# Binding a strand edge and its neighboring helices

An exposed β-strand offers backbone hydrogen bonds to any chain that can line up beside it. The chemical problem is to choose side chains that suit the surrounding mix of nonpolar, polar and charged groups. Here the target is a response regulatory domain-containing protein from Actinomycetes, and its partner is a 69-residue minibinder.

Target sequence: MTMDAPHVLVVEDEQDVSNLLSQHLRGLGCRVDVAATGEGGMERAFADPPDLAIVDILLPGIDGREVIRRLRADDRTSGCRIAVFSVLDPQDLTDLAADAMLAKPFRRAAVAQLVDSFARRPEED

Starting binder: QFYENEYVRFFTEIDEKKNLVTFRAFHAKKGTLIMQLTLKKNLPEISPESIKRTREVLLDDAIEEVKSQ

The predicted pose of the binder on its target:
Amino acid sequence: MTMDAPHVLVVEDEQDVSNLLSQHLRGLGCRVDVAATGEGGMERAFADPPDLAIVDILLPGIDGREVIRRLRADDRTSGCRIAVFSVLDPQDLTDLAADAMLAKPFRRAAVAQLVDSFARRPEED
Amino acid sequence: QFYENEYVRFFTEIDEKKNLVTFRAFHAKKGTLIMQLTLKKNLPEISPESIKRTREVLLDDAIEEVKSQ
Repeated sequence: MTMDAPHVLVVEDEQDVSNLLSQHLRGLGCRVDVAATGEGGMERAFADPPDLAIVDILLPGIDGREVIRRLRADDRTSGCRIAVFSVLDPQDLTDLAADAMLAKPFRRAAVAQLVDSFARRPEED
Repeated sequence: QFYENEYVRFFTEIDEKKNLVTFRAFHAKKGTLIMQLTLKKNLPEISPESIKRTREVLLDDAIEEVKSQ
């Protein structure tokens, strides 16, 4: 029996931001993958579907909104919860079919509450 | 719901039309944003009780952040 940590994908092009967010997530016991582009994020998500994807809207190349739409549309990632990572107005969540929004700047406690809102202990459910 | 003390101004806002709950904390004196988190209310772990717990955790964290500055 292994403890199943939540698998989180972070799609964020700013390295300092993604490093800090990943540090918080790993400190919470999550397995974390990072992609600096939307294309890289989708590739990783399709190859190893996460429990939660945290996607920055403002990405170089493919738009983070398009990343979210593609993750929602593909059966491989249909069970993936999606959080928008942005300074945008929370009202944009319904247009993107995302499950949550984490604002920048962010705090570890908010990251923890985000993870808790999606994650049930996997070995029991 | 609104809470204020010497450290923070804290808001819990429910949008029933869009099925959202938003938690926001601002520095009481500076007015700057400390944190904001929005969740859809239909997430598996969201209930009135969990919203209350989330608010308390985020409020305490925001107070401690301001006190540490």

All structures and binding outcomes are predictions about the interface, untested by experiment.

Each variant is built from and compared with the parent, the best design so far. Below, residues numbered above 69 belong to the target, and all others to the binder.

## 1. Glu45Asp + Thr54Ser

Loop residue Glu45 touches Ser117 and Arg120, while helical Thr54 hydrogen-bonds to Gln113. What does trimming both do?

The variant is a comparable predicted binder, so the parent stays. Ser54 keeps the hydrogen bond, and Asp45 trades its Arg120 contact for a backbone bond to Ser117, perhaps an even exchange.

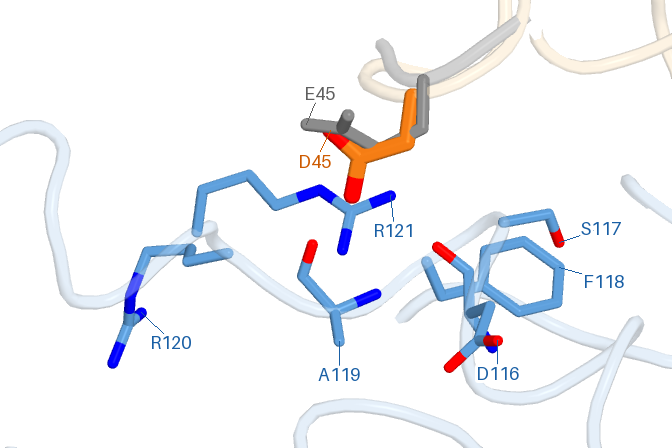
Glu45Asp near Ser117 and Arg120, with the old side chain gray, the new orange and target residues blue. The close-ups each come from a single predicted structure, whose polar contacts are dashed; the text follows the consensus of the predictions, so the two can differ.

## 2. Met35Tyr + Gln36Tyr

On the binder's pairing strand, Met35 meets Arg107 and Gln36 bonds backbone to backbone with Ala103. How do two tyrosines fare?

They make a far poorer predicted binder, with no reliable placement on the target. The rings may crowd the strand edge, though neither can be blamed alone.

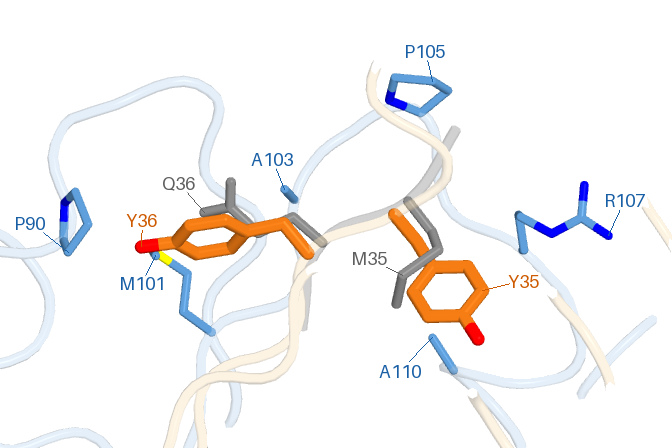
Met35Tyr + Gln36Tyr near Pro90, Ala103 and Arg107.

## 3. Lys18Arg + Ser47Thr

Both sit in loops, Lys18 against Gln91 and Thr94, Ser47 without a lasting target contact. Do conservative changes matter here?

This is a better predicted binder and becomes the parent. Arg18 touches Gln91, Thr47 stays off the target, and Thr22 and Gln36 now reach Pro90. Other contacts lapse, leaving the cause unclear.

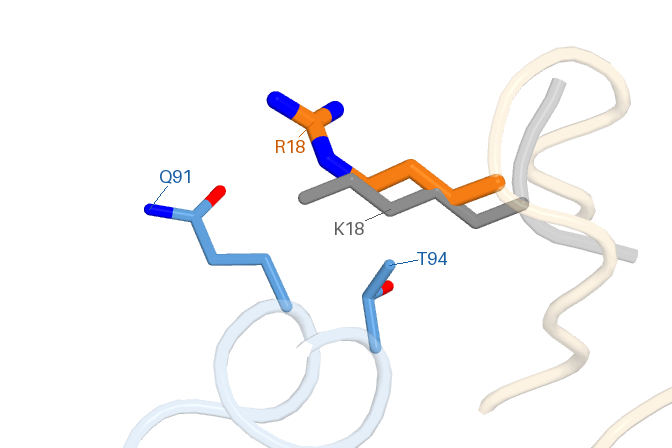
Lys18Arg beside Gln91 and Thr94.

## 4. Leu20Trp + Ile34Glu

Strand residue Leu20 rests on Leu93, and Ile34, on the pairing strand, grazes Pro105 and Arg107. What follows from adding bulk and charge?

The result is a much poorer predicted binder that finds no dependable pose. Tryptophan may not fit, or glutamate may destabilize the binder's sheet.

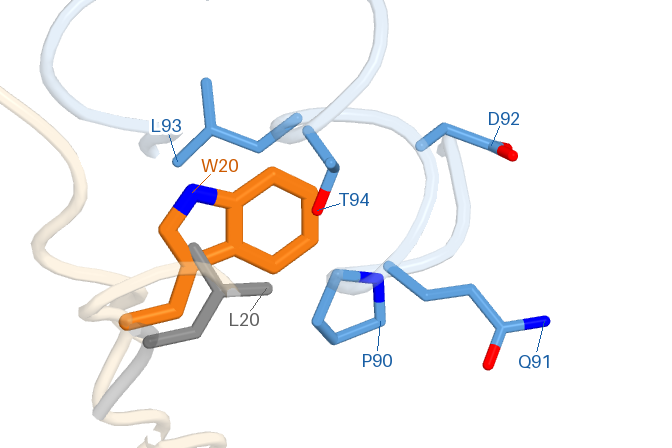
Leu20Trp, overlaid on the parent's pose, near Pro90 and Leu93.

## 5. Gln36Met + Pro44Ile

Gln36 contacts Pro90 and Ala103, while loop residue Pro44 brushes Arg81. How does this nonpolar pair compare?

It gives a far poorer predicted binder. Met36 preserves glutamine's contacts, but Ile44 has no steady partner and Lys40 loses a hydrogen bond to the Leu96 backbone. Removing proline may loosen the loop.

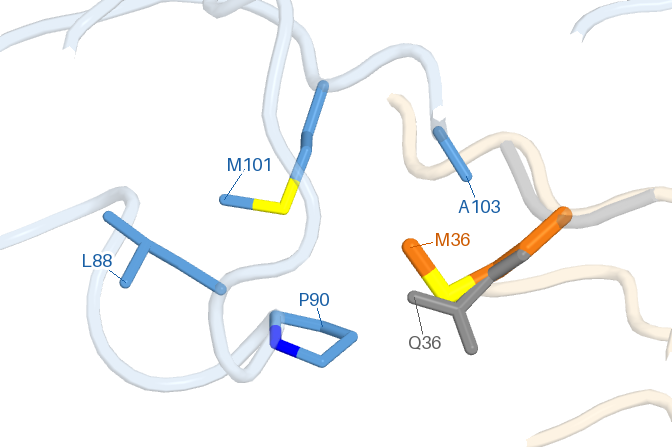
Gln36Met beside Pro90 and Ala103.

## 6. Gln36Phe + Thr38Leu

Like Gln36, strand residue Thr38 touches Pro90; it also meets Leu93 and pairs with the Met101 backbone. What do larger hydrophobic groups do?

A much poorer predicted binder results. Leu38 keeps its backbone bond, but Phe36 lies against Met101 and Ala103 without one. The bulk probably disturbs strand pairing.

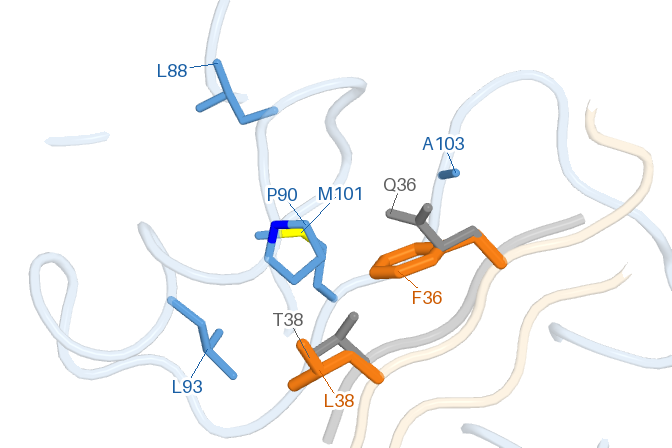
Gln36Phe + Thr38Leu among Leu93, Met101 and Ala103.

## 7. Glu45Tyr

In this parent, Glu45 forms a salt bridge with Arg81 and touches Ser117 and Phe118. What happens when a ring replaces the charge?

The variant is a better predicted binder and is carried forward. Tyr45 spans Ser117, Phe118 and Arg120 and adds a backbone bond to Ser117. Broader packing appears to outweigh the lost salt bridge.

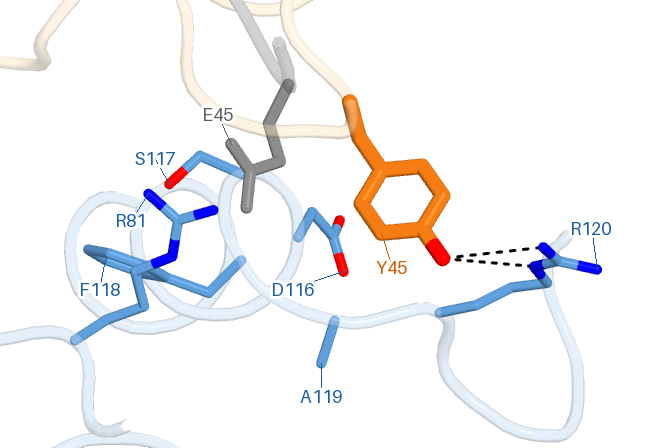
Glu45Tyr with Arg81, Ser117, Phe118 and Arg120.

## 8. Tyr45Lys

Tyr45 covers Ser117, Phe118 and Arg120 at the end of a target helix. How does a flexible cation compare?

Lysine yields a poorer predicted binder. It touches only Ser117 and lacks the backbone bond, suggesting that a slender chain cannot replace the ring's surface.

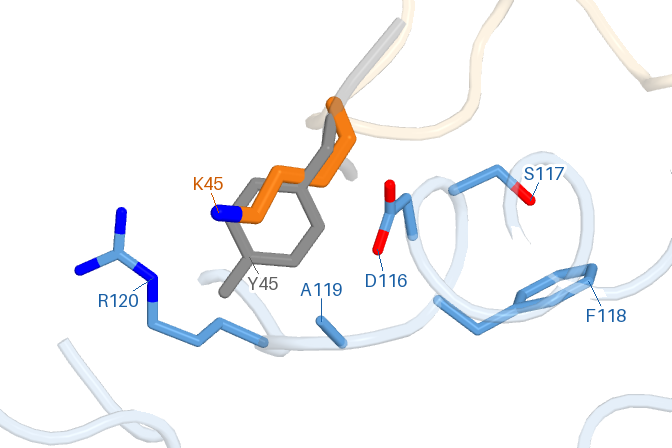
Tyr45Lys near Ser117, Phe118 and Arg120.

## 9. Tyr45Ile

How does a branched hydrocarbon handle tyrosine's contacts with Ser117, Phe118 and Arg120?

This variant is a far poorer predicted binder. Ile45 also retains only Ser117, without the backbone bond, and Leu39 and Ile46 let go of that serine. Shape seems to matter beyond hydrophobicity.

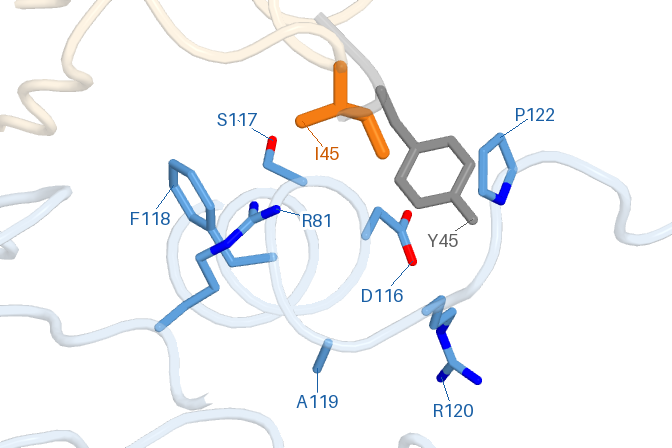
Tyr45Ile beside Ser117, Phe118 and Arg120.

## 10. Arg18Gly

Arg18 leans on Gln91. What does removing its side chain do?

It leaves a much poorer predicted binder. Gly18 merely skims Thr94, and Tyr45 loses packing against Ser117 and Arg120. Arginine may steady the binder's orientation, or glycine may make the loop too mobile.

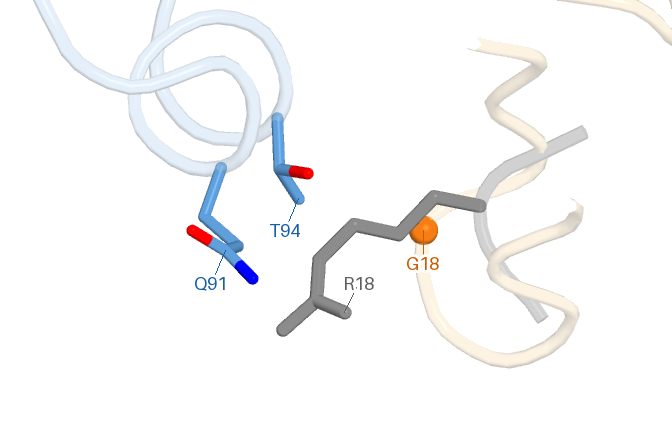
Arg18Gly near Gln91 and Thr94.

## 11. Gln36Glu + Leu43Lys

Gln36 pairs with Ala103, and loop residue Leu43 nestles among Arg81, Asp99, Ser117 and Phe118. How are charges received?

The variant is a far poorer predicted binder, although Glu36 keeps its backbone bond and Lys43 forms a salt bridge with Asp99. Lysine gives up leucine's other contacts and approaches positively charged Arg72, both plausible costs.

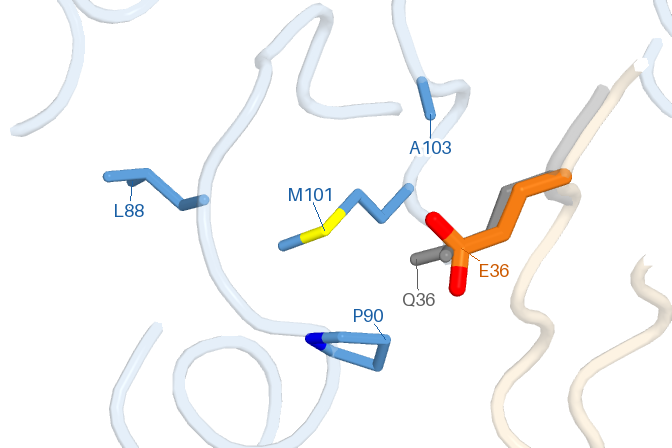
Gln36Glu beside Met101 and Ala103.

## 12. Asn5Asp + Thr54Trp

Loop residue Asn5 has no regular target partner, whereas Thr54 hydrogen-bonds to Gln113. What do an acid and a large ring bring?

Together they make a poorer predicted binder. Asp5 remains unengaged; Trp54 keeps the bond and reaches Asp116 and Ser117, while Val57 loses Gln113. These contacts do not clearly explain the decline.

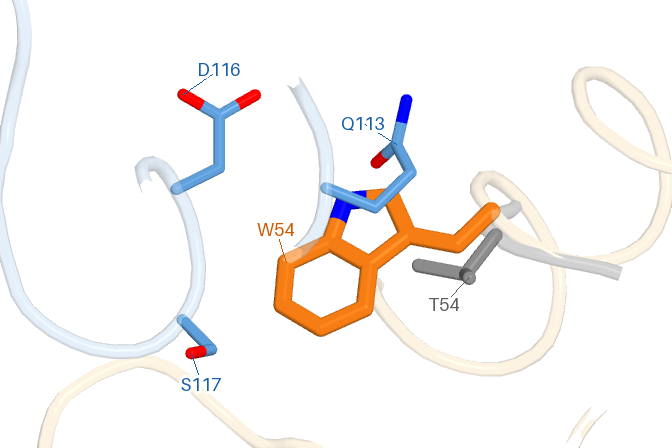
Thr54Trp with Gln113, Asp116 and Ser117.

## 13. Arg18Met + Leu43Ile

Arg18 meets Gln91, and Leu43 touches Arg81, Asp99, Ser117 and Phe118. What if one loses its charge and the other branches earlier?

The outcome is a poorer predicted binder. Met18 touches Gln91 and Thr94, but Ile43 keeps only Phe118, and Tyr45 loses Phe118 and Arg120. Looser loop packing may be responsible, though neither change is isolated.

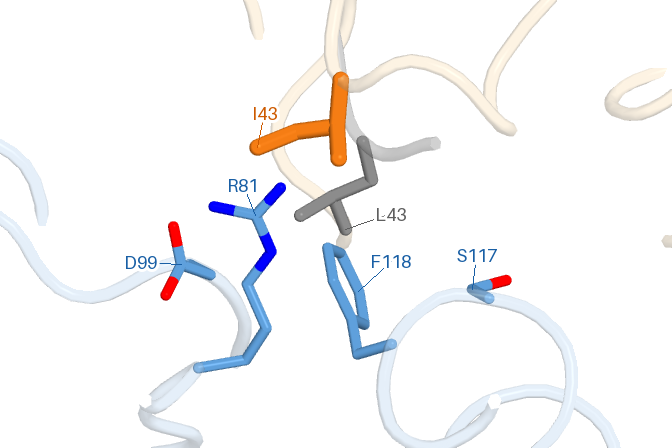
Leu43Ile among Arg81, Asp99, Ser117 and Phe118.

## 14. Leu33Ile + Ile46Ser

In the binder's loops, Leu33 lightly brushes Val87 and Ala103, and Ile46 rests against Ser117. How does this pair of changes fare?

It produces a much poorer predicted binder. Ile33 grazes Pro105, and Ser46 has no lasting contact. Lost nonpolar packing at position 46 is one likely contributor.

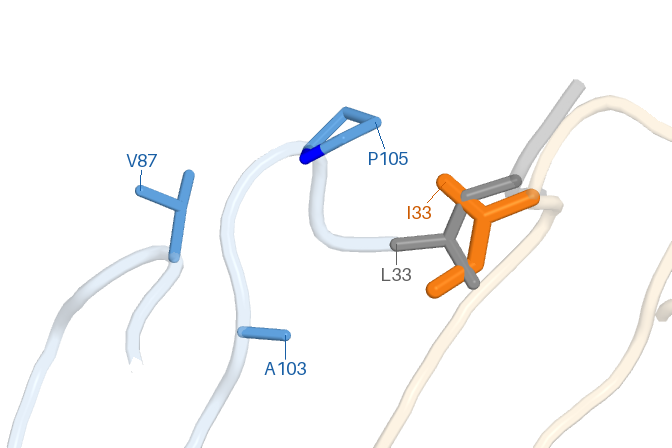
Leu33Ile near Val87, Ala103 and Pro105.

## 15. Ile46Val + Val57Ile

Ile46 touches Ser117, and helical Val57 touches Gln113. What comes of shrinking one and enlarging the other by a carbon?

The variant is a better predicted binder and takes over as parent. Both positions keep their partners, so the contacts offer no explanation; a subtler improvement in fit is possible.

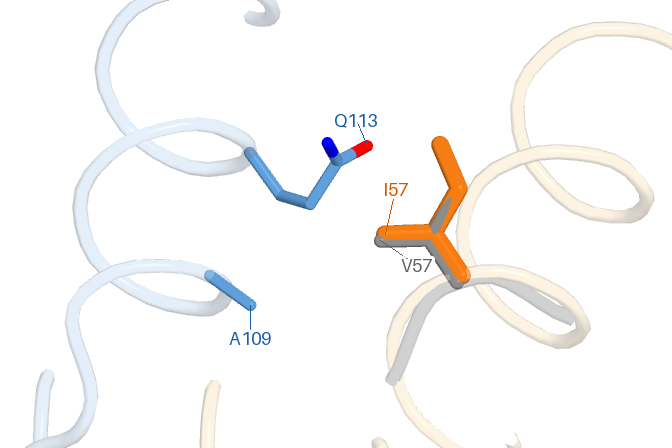
Val57Ile beside Ala109 and Gln113.

## 16. Leu37Ala + Leu39Ala

From the pairing strand, Leu37 reaches Gln113 and Leu114, and Leu39 reaches Leu114 and Ser117. How do methyl groups serve instead?

They give a far poorer predicted binder that cannot be confidently placed. Alanine can still form backbone bonds, so the strand probably also needs side-chain packing against the target helix.

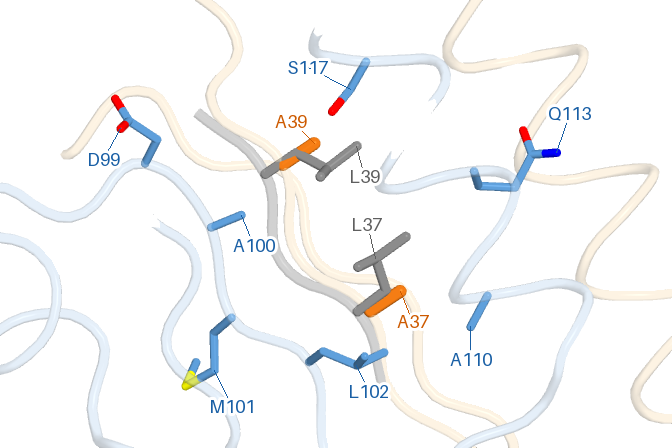
Leu37Ala + Leu39Ala, overlaid on the parent's pose, near Leu102, Gln113 and Ser117.

## 17. Leu39Ile

Leu39 lies against Leu114 and Ser117. How does its isomer compare?

Isoleucine makes a much poorer predicted binder. It contacts Phe118 instead, while Leu37 loses Gln113 and Leu43 loses Ser117. Branching next to the backbone apparently shifts the neighboring packing.

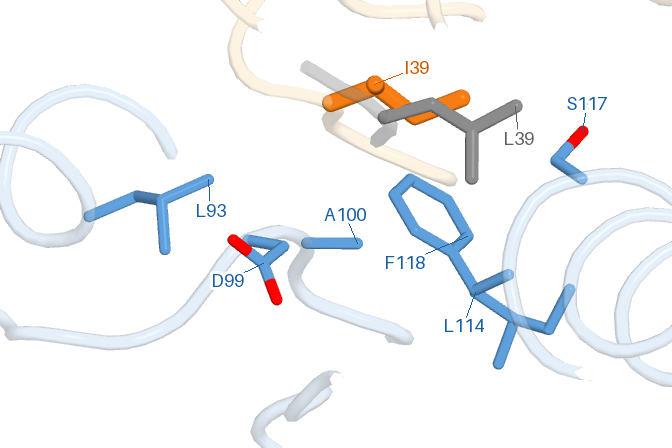
Leu39Ile with Leu114, Ser117 and Phe118.

## 18. Leu39Asp + Leu43Phe

Both leucines touch Ser117, with Leu39 also meeting Leu114, and Leu43 meeting Arg81, Asp99 and Phe118. What do an acid and a ring do here?

This is a far poorer predicted binder, with no trustworthy pose. Burying a carboxylate near Leu114 is probably costly, and phenylalanine may add crowding.

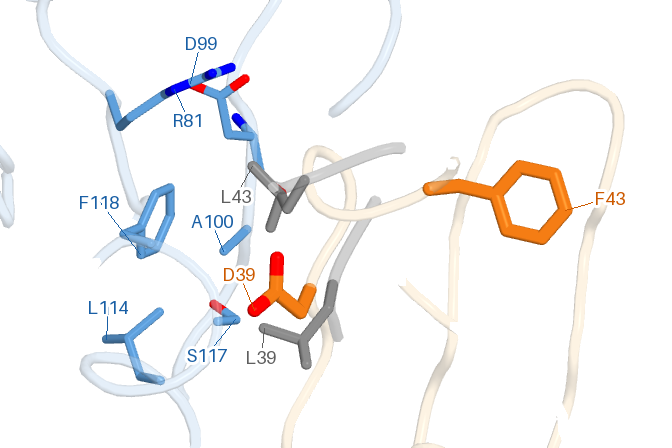
Leu39Asp + Leu43Phe, overlaid on the parent's pose, near Asp99, Leu114 and Phe118.

## What this target wants

The best design is variant 15, a far better predicted binder than the start. It carries Lys18Arg + Glu45Tyr + Ile46Val + Ser47Thr + Val57Ile.

Final binder: QFYENEYVRFFTEIDEKRNLVTFRAFHAKKGTLIMQLTLKKNLPYVTPESIKRTREILLDDAIEEVKSQ

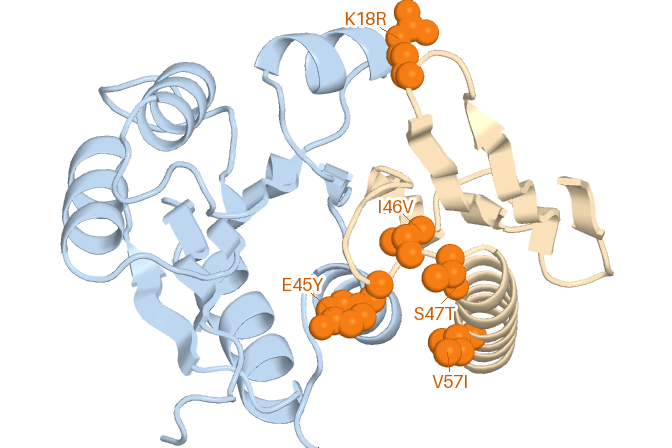
The final complex, with the target pale blue, the binder pale orange and side chains that differ from the start as orange spheres.

The predictions favor a binder strand whose Gln36, Thr38 and Lys40 pair with the backbone of target Ala103, Met101 and Asp99. Between them, leucines at 37 and 39 pack against Leu114, and at 39 even isoleucine is a poor substitute.

In the following loop, they favor Leu43 and Pro44 near Arg81, tyrosine at 45 across Ser117 to Arg120, and a branched nonpolar residue at 46. Arginine is preferred at 18, beside Pro90 and Gln91. The binder's helix surrounds Gln113 with Thr54, Ile57 and Leu58, while Asp61 and Glu65 form salt bridges with Arg107, although positions 58, 61 and 65 are never varied.

The modelled results argue against glycine at 18 and lysine or isoleucine at 45. Less directly, since the changes come in pairs, they disfavor large rings at 20, 35, 36 and 54, truncated strand leucines, charge at 39 or 43, and serine at 46.